Client: The target is the Tol-pal system-associated acyl-CoA thioesterase from Gammaproteobacteria: MHFEIPVRVYIEDTDAGGIVFYGNYLKFFERARTDFLRSIGIEQSQTIQQNLIFVVRHVSIGYQEPARLDDRLAISCAVKSLRRTRVIFEQEARRQSDGALLVHAEVEVVAVTMDTLKPRAMPEPLMNTLTMTIEKTDV

The starting nanobody, numbered sequentially, is: QVQLQESGGGLVQAGGSLRLSCKASGILFRSYNVTWYRQAPGKERELVALIVTAGATNTVDSVKGRFTISRDNVQNTVYLEMNNLKPEDTAVYYCNAANLNPFIEYWGQGTQVTVSS

Here is the predicted structure of the unmutated complex.
């Protein structure tokens, strides 16, 4: 299942060299993960009430090409792999004008309890839904 | 009282088609992720197709291009269109409706699909 959000690069996103500050891609990726979860019916403000939050444990990120002011980006989000307490997302930033891959990331997210921040099992309905979102198109 | 009722199963020859329906009462399908599962004799229940609340769909590789899931919010019904059926598609098909806020799921009773060669 393909998922992405559009992001336009604003002045606030760039450094003195006129390119997107590398740390801001983490924010773009977080927005994409939030909207991905919303698309399957997860409002994270409400999962807290079920003693469940998602925390990032590890990010692996590679920068191929810079983005510049006024670029339009497609920020993707897909589940790469799934375990009882964790999800690895694969995410990309691509320039819409030429399709160029600018940034690639793998983001490990852990389901934890709100009260103790210890890992917890994801409920079976959530596990099954996430499993079915994994992209298995004609490859 | 929530009820999911599957229908449209039966006996069909290989290469044939069926449309399964899952009608809900007591919930509105537009607010649920709906999944079709199947279970063949002696095998574990397996995922077949999903439609999420936002309307996106997916199917497992073994049925990709042959099965299509859809939702009719007016009729409060989810469908599984099954084409080019094969003997290995023989199973009881179950409808599952899951809400992820709160984490609640409901199951139908199942409908038998039998594909003869």
């Amino acid at each position: 299942m393909h998922f992405e959000i559009p992001v336009r690069v604003y002045i606030e996103d760039t450094d003195a060299g006129g390119i997107v500050f590398y740390g801001n891609y983490l924010k773009f990726f977080e927005r994409a993960r939030t909207d991905f979860l919303r698309s399957i019916g997860i409002e994270q403000s409400q999962t807290i009430q079920q003693n469940l939050i998602f925390v990032v444990r590890h990010v692996s990120i590679g920068y191929q090409e810079p983005a510049r002011l006024d670029d339009r980006l497609a920020i993707s989000c897909a589940v790469k792999s799934l375990r009882r307490t964790r999800v690895i997302f694969e995410q990309e930033a691509r320039r819409q004008s030429d399709g160029a891959l600018l940034v690639h990331a793998e983001v490990e997210v852990v389901a934890v309890t709100m009260d103790t921040l210890k890992p917890r099992a994801m409920p079976e309905p959530l596990m099954n839904t996430l499993t079915m979102t994994i992209e298995k198109t004609d490859v | 009282q929530v009820q999911l009722q599957e229908s449209g199963g039966g006996l069909v020859q290989a290469g044939g088609s069926l449309r399964l329906s899952c009608k809900a009462s007591g919930i509105l399908f537009r607010s649920y992720n709906v999944t079709w599962y199947r279970q063949a004799p002696g095998k574990e229940r397996e995922l077949v197709a999903l439609i999420v609340t936002a309307g996106a769909t997916n199917t497992v590789d073994s049925v990709k291009g042959r099965f299509t899931i859809s939702r009719d919010n007016v009729q409060n019904t989810v469908y599984l269109e099954m084409n080019n059926l094969k003997p290995e598609d023989t199973a009881v098909y179950y409808c599952n409706a899951a809400n992820l806020n709160p984490f609640i799921e409901y199951w139908g009773q199942g409908t038998q699909v039998t594909v003869s060669s």

Consultant: The structures and binding effects here are all predicted from computer-built interfaces, not measured.

Client: The binder's Ala56 in CDR2 rests on target Met1, and its Glu105 in CDR3 on Pro125. Does A56G with E105I weaken or strengthen binding?

Consultant: Neither; predicted binding is steady, so the starting design remains the baseline. Gly56 only grazes Met1, while Ile105 touches target Glu124 and Pro125. The changes may be minor or may cancel.

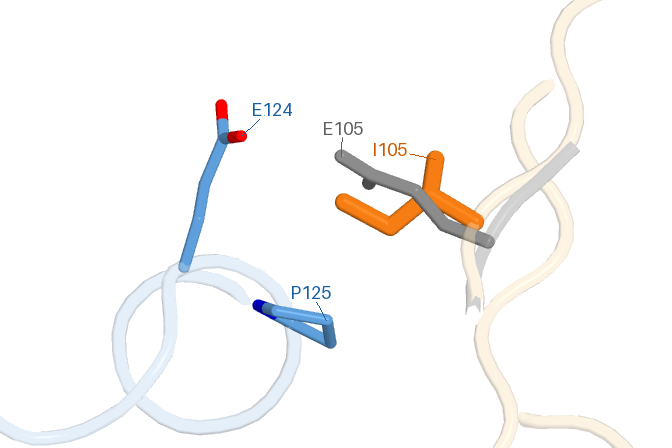
E105I near target Glu124 and Pro125, with the old side chain gray, the new one orange and target residues blue. Dashes in these pictures mark polar contacts in a single prediction; the text follows the consensus of the predictions, so the two can differ.

Client: How would binding shift with A56G plus P102R, replacing a CDR3 proline that grazes target Gln50?

Consultant: It would probably strengthen greatly, and this mutant becomes the baseline. Gly56 and Arg102 hardly touch the target. However, binder Asn101 trades its hydrogen bond to Gln50 for one to Glu43's backbone, and binder Phe103 gains Thr47. Removing proline may let CDR3 settle differently, though that substitution isn't tested alone.

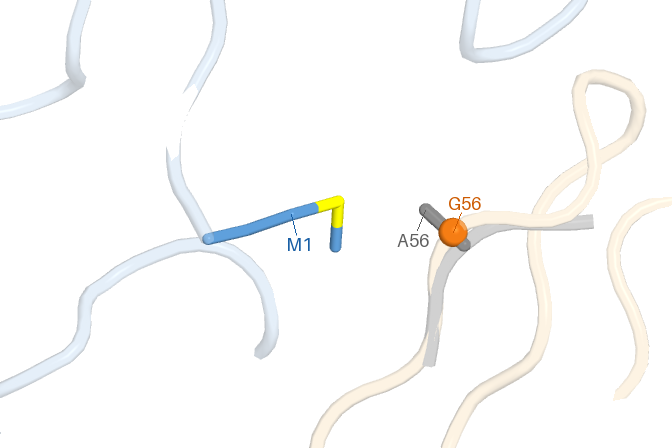
A56G beside target Met1.

Client: Binder Val52 touches target Met1 and Ile40, Leu100 sits among Ile40, Ile42, Pro125, Leu126 and Thr129, and Asn101 bonds to Glu43. Is V52I, L100F, N101Q better, worse or the same?

Consultant: Far worse in the prediction, with no reliable binding arrangement. All three side chains grow, so crowding is plausible, but there are no contacts to show where.

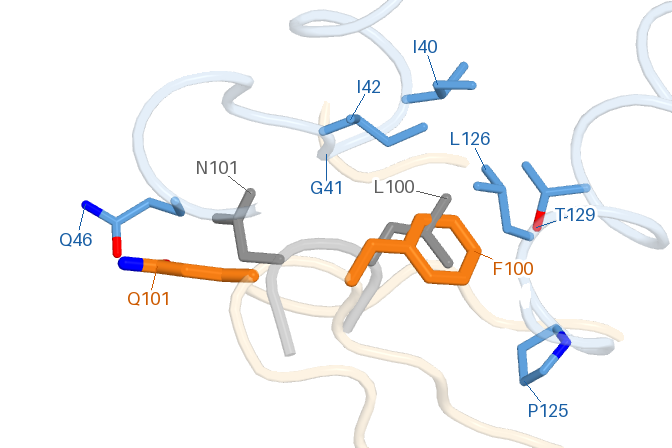
L100F and N101Q with target Ile40, Ile42, Gln46 and Leu126.

Client: Binder Gly56 and Ala98 skim target Met1 and Pro125, while Asn58 hydrogen-bonds to the Met132 and Ile134 backbones. With G56V, N58L and A98I, would the complex be more or less stable?

Consultant: Much less stable, as modelled. Val56 and Ile98 pack more closely, but Leu58 merely rests on target Thr133, and binder Thr53 loses its bond to Ser39. Extra nonpolar contact may not repay the lost hydrogen bonds.

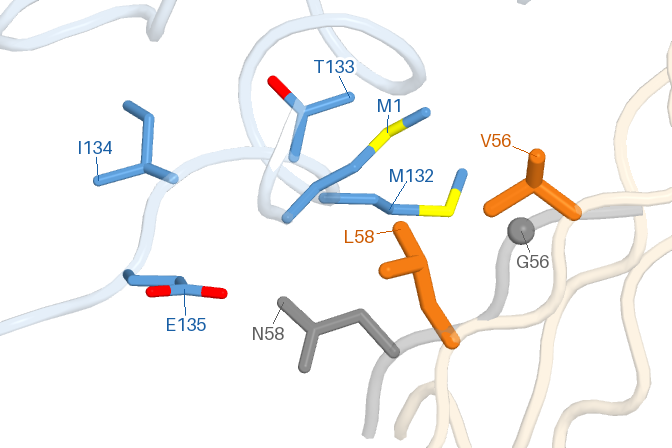
N58L and G56V near target Met1, Met132, Thr133 and Ile134.

Client: Binder Ala54 shares a backbone hydrogen bond with target Ser39, and Asn101 bonds to Glu43 and touches Gln46. Do A54F and N101L weaken or strengthen binding?

Consultant: They weaken predicted binding. Phe54 lies against target Arg38 and Ser39, and Leu101 against Glu43 and Gln46, but both hydrogen bonds disappear. These polar spots probably suit bonding better than hydrophobic bulk.

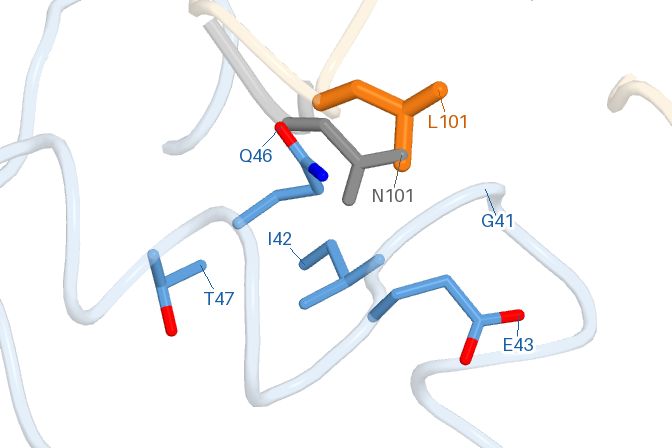
N101L beside target Glu43 and Gln46.

Client: Binder Phe103 lies among target Thr47, Gln50, Leu52, Pro123 and Leu126. How would binding shift with F103W, plus V52H and N101F at the Ile40 and Glu43 contacts?

Consultant: It would likely weaken sharply; no convincing complex emerges. Three larger side chains may not fit, though I can't single one out.

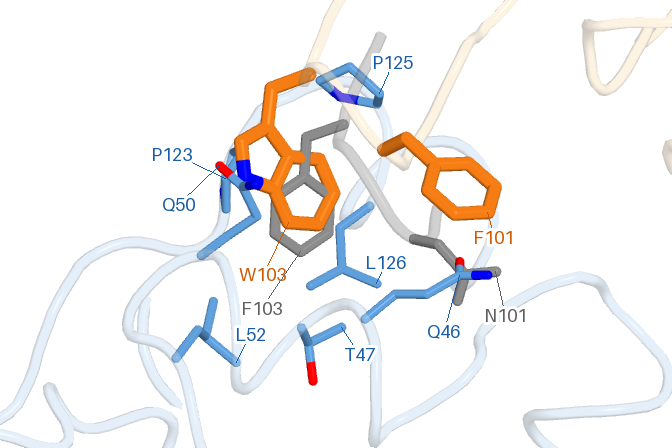
F103W and N101F with target Gln46, Gln50, Leu52 and Leu126.

Client: In CDR2, Leu50 touches target Met132, Thr53 bonds to the Ser39 and Gly41 backbones, and Ala54 pairs with Ser39. Is L50M, T53I, A54S better, worse or the same?

Consultant: Better, by prediction, and all three join the baseline. Met50 reaches target Thr129 as well as Met132. Ile53 gives up threonine's bonds but stays against Gly41. Ser54 keeps the backbone pairing and adds another bond to Ser39's backbone. That small hydroxyl may suit the helix end, though the credit can't be divided.

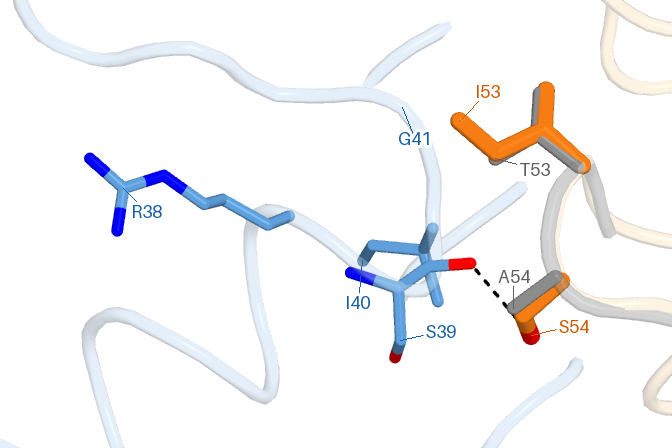
T53I and A54S beside target Ser39, Ile40 and Gly41.

Client: Binder Leu100 now touches target Ile42, Pro125, Leu126 and Thr129, Gly56 skims Met1, and Glu105 meets Pro125. Would G56V, L100S and E105F make the complex more or less stable?

Consultant: Far less stable, computationally. Val56 packs against Met1 and Phe105 against Glu124 and Pro125, but Ser100 replaces leucine's packing with a hydrogen bond to Thr129. Leaving that hydrophobic patch unfilled is probably costly.

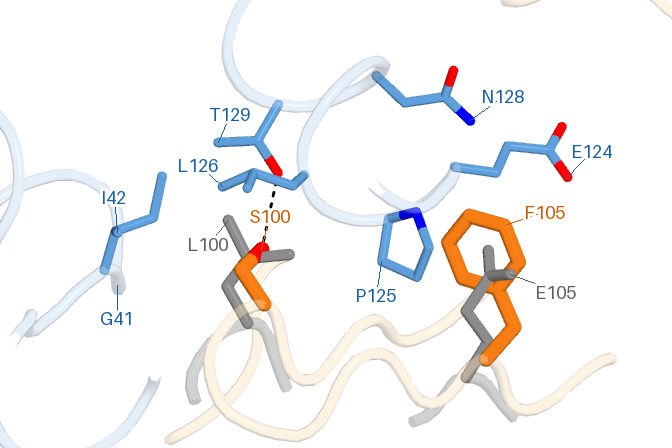
L100S and E105F near target Ile42, Pro125, Leu126 and Thr129.

Client: Binder Thr57 grazes target Met1, while Leu100 and Phe103 both touch Leu126. Do T57L, L100F and F103M weaken or strengthen binding?

Consultant: They are expected to weaken it. Leu57 still only grazes Met1, Phe100 keeps leucine's partners, and Met103 loses Leu126. A flexible methionine may cover this surface less well than a ring, or Phe100 may fit awkwardly.

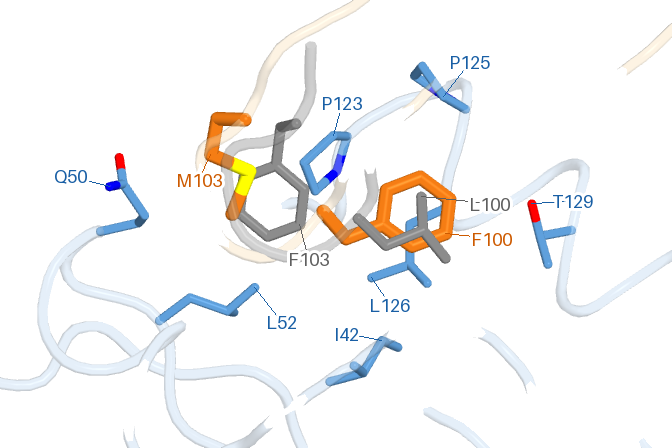
L100F and F103M with target Ile42, Leu52, Pro123 and Leu126.

Client: Binder Met50 touches target Thr129 and Met132, and Asn58 bonds to Met132's backbone. How would binding shift with M50I and N58D?

Consultant: It would likely weaken. Ile50 keeps both partners, but Asp58 switches to target Met1's backbone. Aspartate lacks asparagine's side-chain hydrogen-bond donor, which may explain leaving Met132.

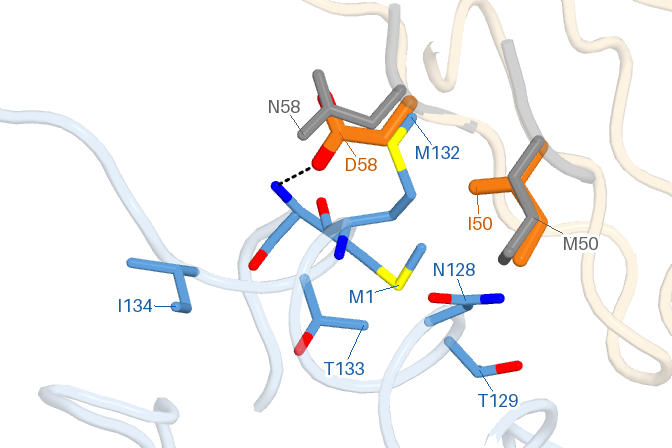
N58D and M50I near target Met1, Thr129 and Met132.

Client: Is M50L with V52A better, worse or the same, given that binder Met50 covers target Thr129 and Met132, and Val52 covers Met1 and Ile40?

Consultant: About the same in the model, so the baseline stays. Leu50 keeps both contacts. Ala52 largely withdraws, but binder Asn33 and Leu100 pick up Ile40, perhaps compensating.

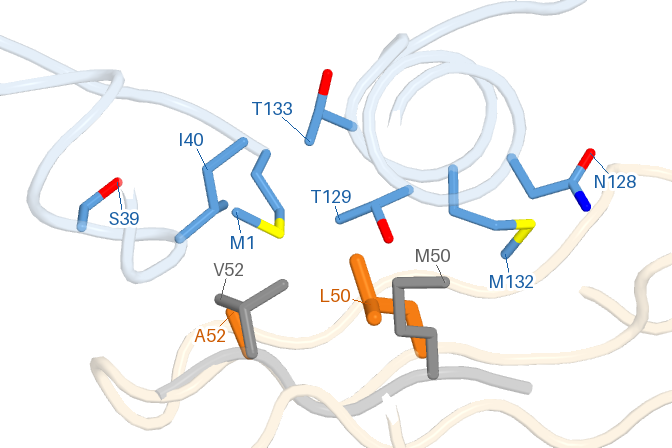
M50L and V52A near target Met1, Ile40, Thr129 and Met132.

Client: Binder Ser54 bonds to target Ser39, Asn58 bonds to Met132, and Leu100 fills the patch around Ile42. With S54G, N58D and L100T, is the complex more or less stable?

Consultant: Much less stable, the prediction says. Gly54 and Asp58 lose those bonds, and binder Asp61 loses its salt bridge to Lys136. Thr100 bonds to target Gly41's backbone but drops Ile42 and Thr129. Disturbing several anchors together probably explains the large loss.

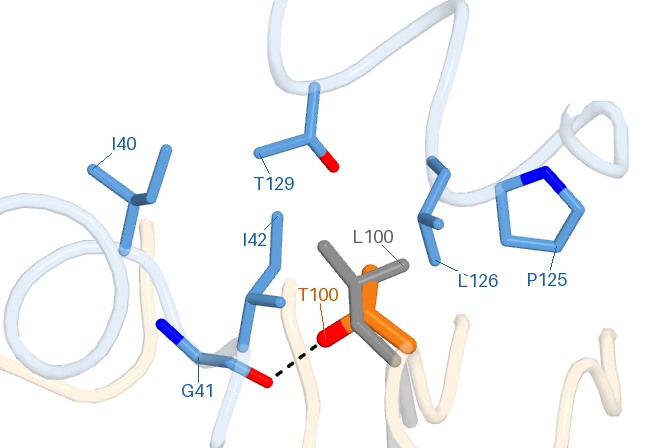
L100T among target Gly41, Ile42, Pro125 and Leu126.

Client: Ser31 in CDR1 has no lasting target contact. Does S31N, with M50L at the Thr129 and Met132 contact, weaken or strengthen binding?

Consultant: Neither; modelled binding holds steady, and neither is adopted. Asn31 makes no lasting contact, and Leu50 keeps only Met132. The Asp61 salt bridge goes too, so it seems dispensable. Leucine again serving here suggests the earlier CDR2 gain owes more to positions 53 and 54.

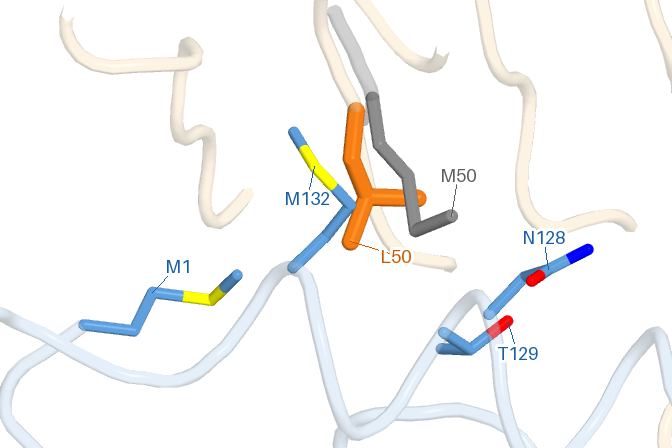
M50L near target Thr129 and Met132.

Client: Phe29 in CDR1 also lacks a lasting contact. How would binding shift with F29L, M50L again, and V52L at the Met1 and Ile40 contact?

Consultant: It would likely weaken. Leu29 stays clear and Leu50 keeps Met132. Binder Leu52 retains valine's partners, but Ser54 loses its backbone pairing with target Ser39. The longer side chain may displace CDR2, though F29L could also contribute.

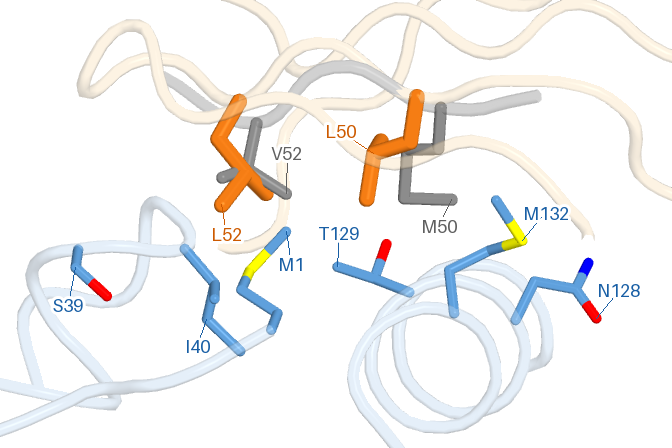
V52L and M50L near target Met1, Ser39, Ile40 and Met132.

Client: Binder Asn58 bonds to target Met132, and Arg102 skims Gln50. Is N58W with R102K better, worse or the same?

Consultant: Predicted to be worse. Lys102 likewise skims Gln50. Trp58 spreads over target Met1, Ile40, Met132 and Thr133, but loses the hydrogen bond, and binder Ser54's backbone pairing goes too. The large ring may push CDR2 out of place.

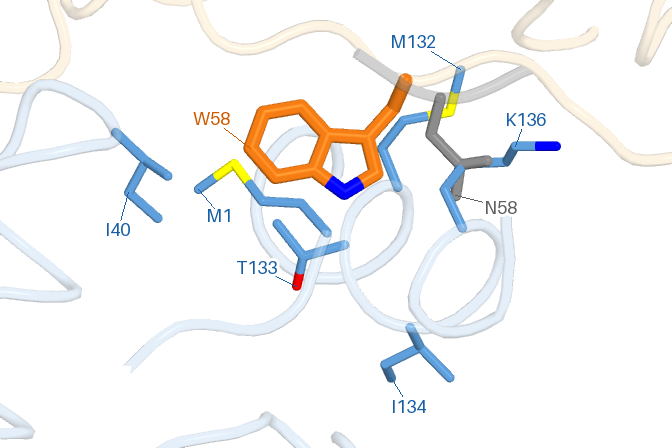
N58W among target Met1, Ile40, Met132 and Thr133.

Client: Binder Met50 and Asn58 both lean on target Met132. Would M50Q and N58R make the complex more or less stable?

Consultant: Far less stable, as computed. Gln50 on the binder keeps its packing and bonds to Thr129. Arg58 touches Met132 and Thr133 without the backbone bond, and binder Phe103 loses Leu126. That missing bond may matter, as may added polarity beside the nonpolar Met132.

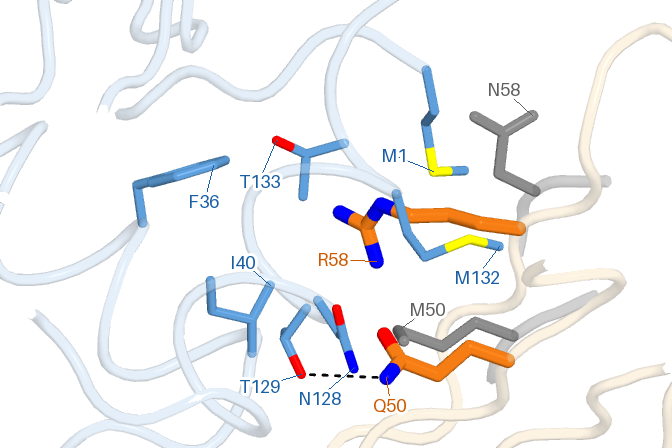
N58R and M50Q near target Thr129, Met132 and Thr133.

Client: Neither Ser31 nor Val34 in CDR1 consistently touches the target. Do S31N and V34T weaken or strengthen binding?

Consultant: Neither; predicted binding is steady and the baseline stays. Binder Ile53 gains target Ile40, but neither new residue makes lasting contact, which probably explains the small effect.

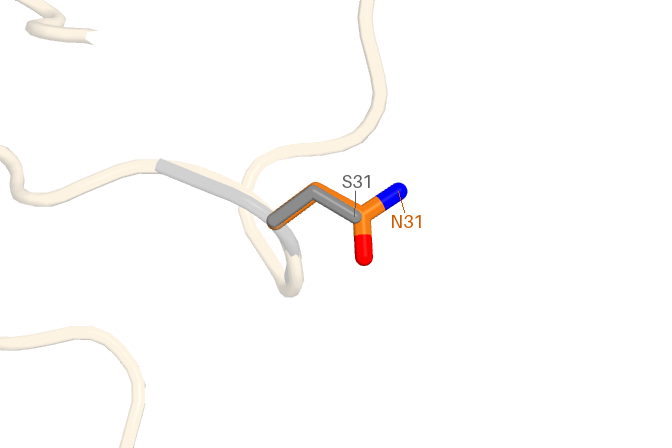
S31N, with no target residue close enough to draw.

Client: Which design comes out best overall?

Consultant: The one carrying L50M, T53I, A54S, A56G and P102R. Its interface is confidently modelled, and its predicted binding is far better than the start's.

Its sequence is: QVQLQESGGGLVQAGGSLRLSCKASGILFRSYNVTWYRQAPGKERELVAMIVISGGTNTVDSVKGRFTISRDNVQNTVYLEMNNLKPEDTAVYYCNAANLNRFIEYWGQGTQVTVSS

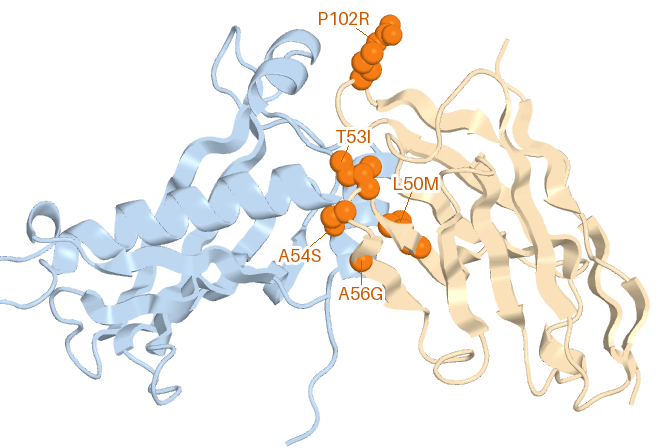
The final complex, with the target pale blue, the binder pale orange and side chains that differ from the start as orange spheres.

Client: What does this target want from a binder?

Consultant: The predictions favor hydrophobic CDR3 anchors: Leu100 against target Ile42, Pro125, Leu126 and Thr129, and Phe103 against Gln50, Leu52, Pro123 and Leu126. They favor compact polar residues bonding to the target's backbone: Asn33 to Ile40, Ser54 to Ser39, Asn58 to Met132 and Asn101 to Glu43. Binder Tyr37 adds a bond to Asn128, while Leu47, Val60 and methionine or leucine at 50 cover Met132. The best design also has Ile53 against target Gly41, glycine at 56 and arginine replacing proline at 102.

The predictions argue against anything larger than valine at binder position 52, small polar residues at 100, bulk at 54, and replacing Asn58, Asn101 or Phe103. Those substitutions all come in combinations, so individual blame is uncertain, but added packing repeatedly fails to make up for lost backbone hydrogen bonds.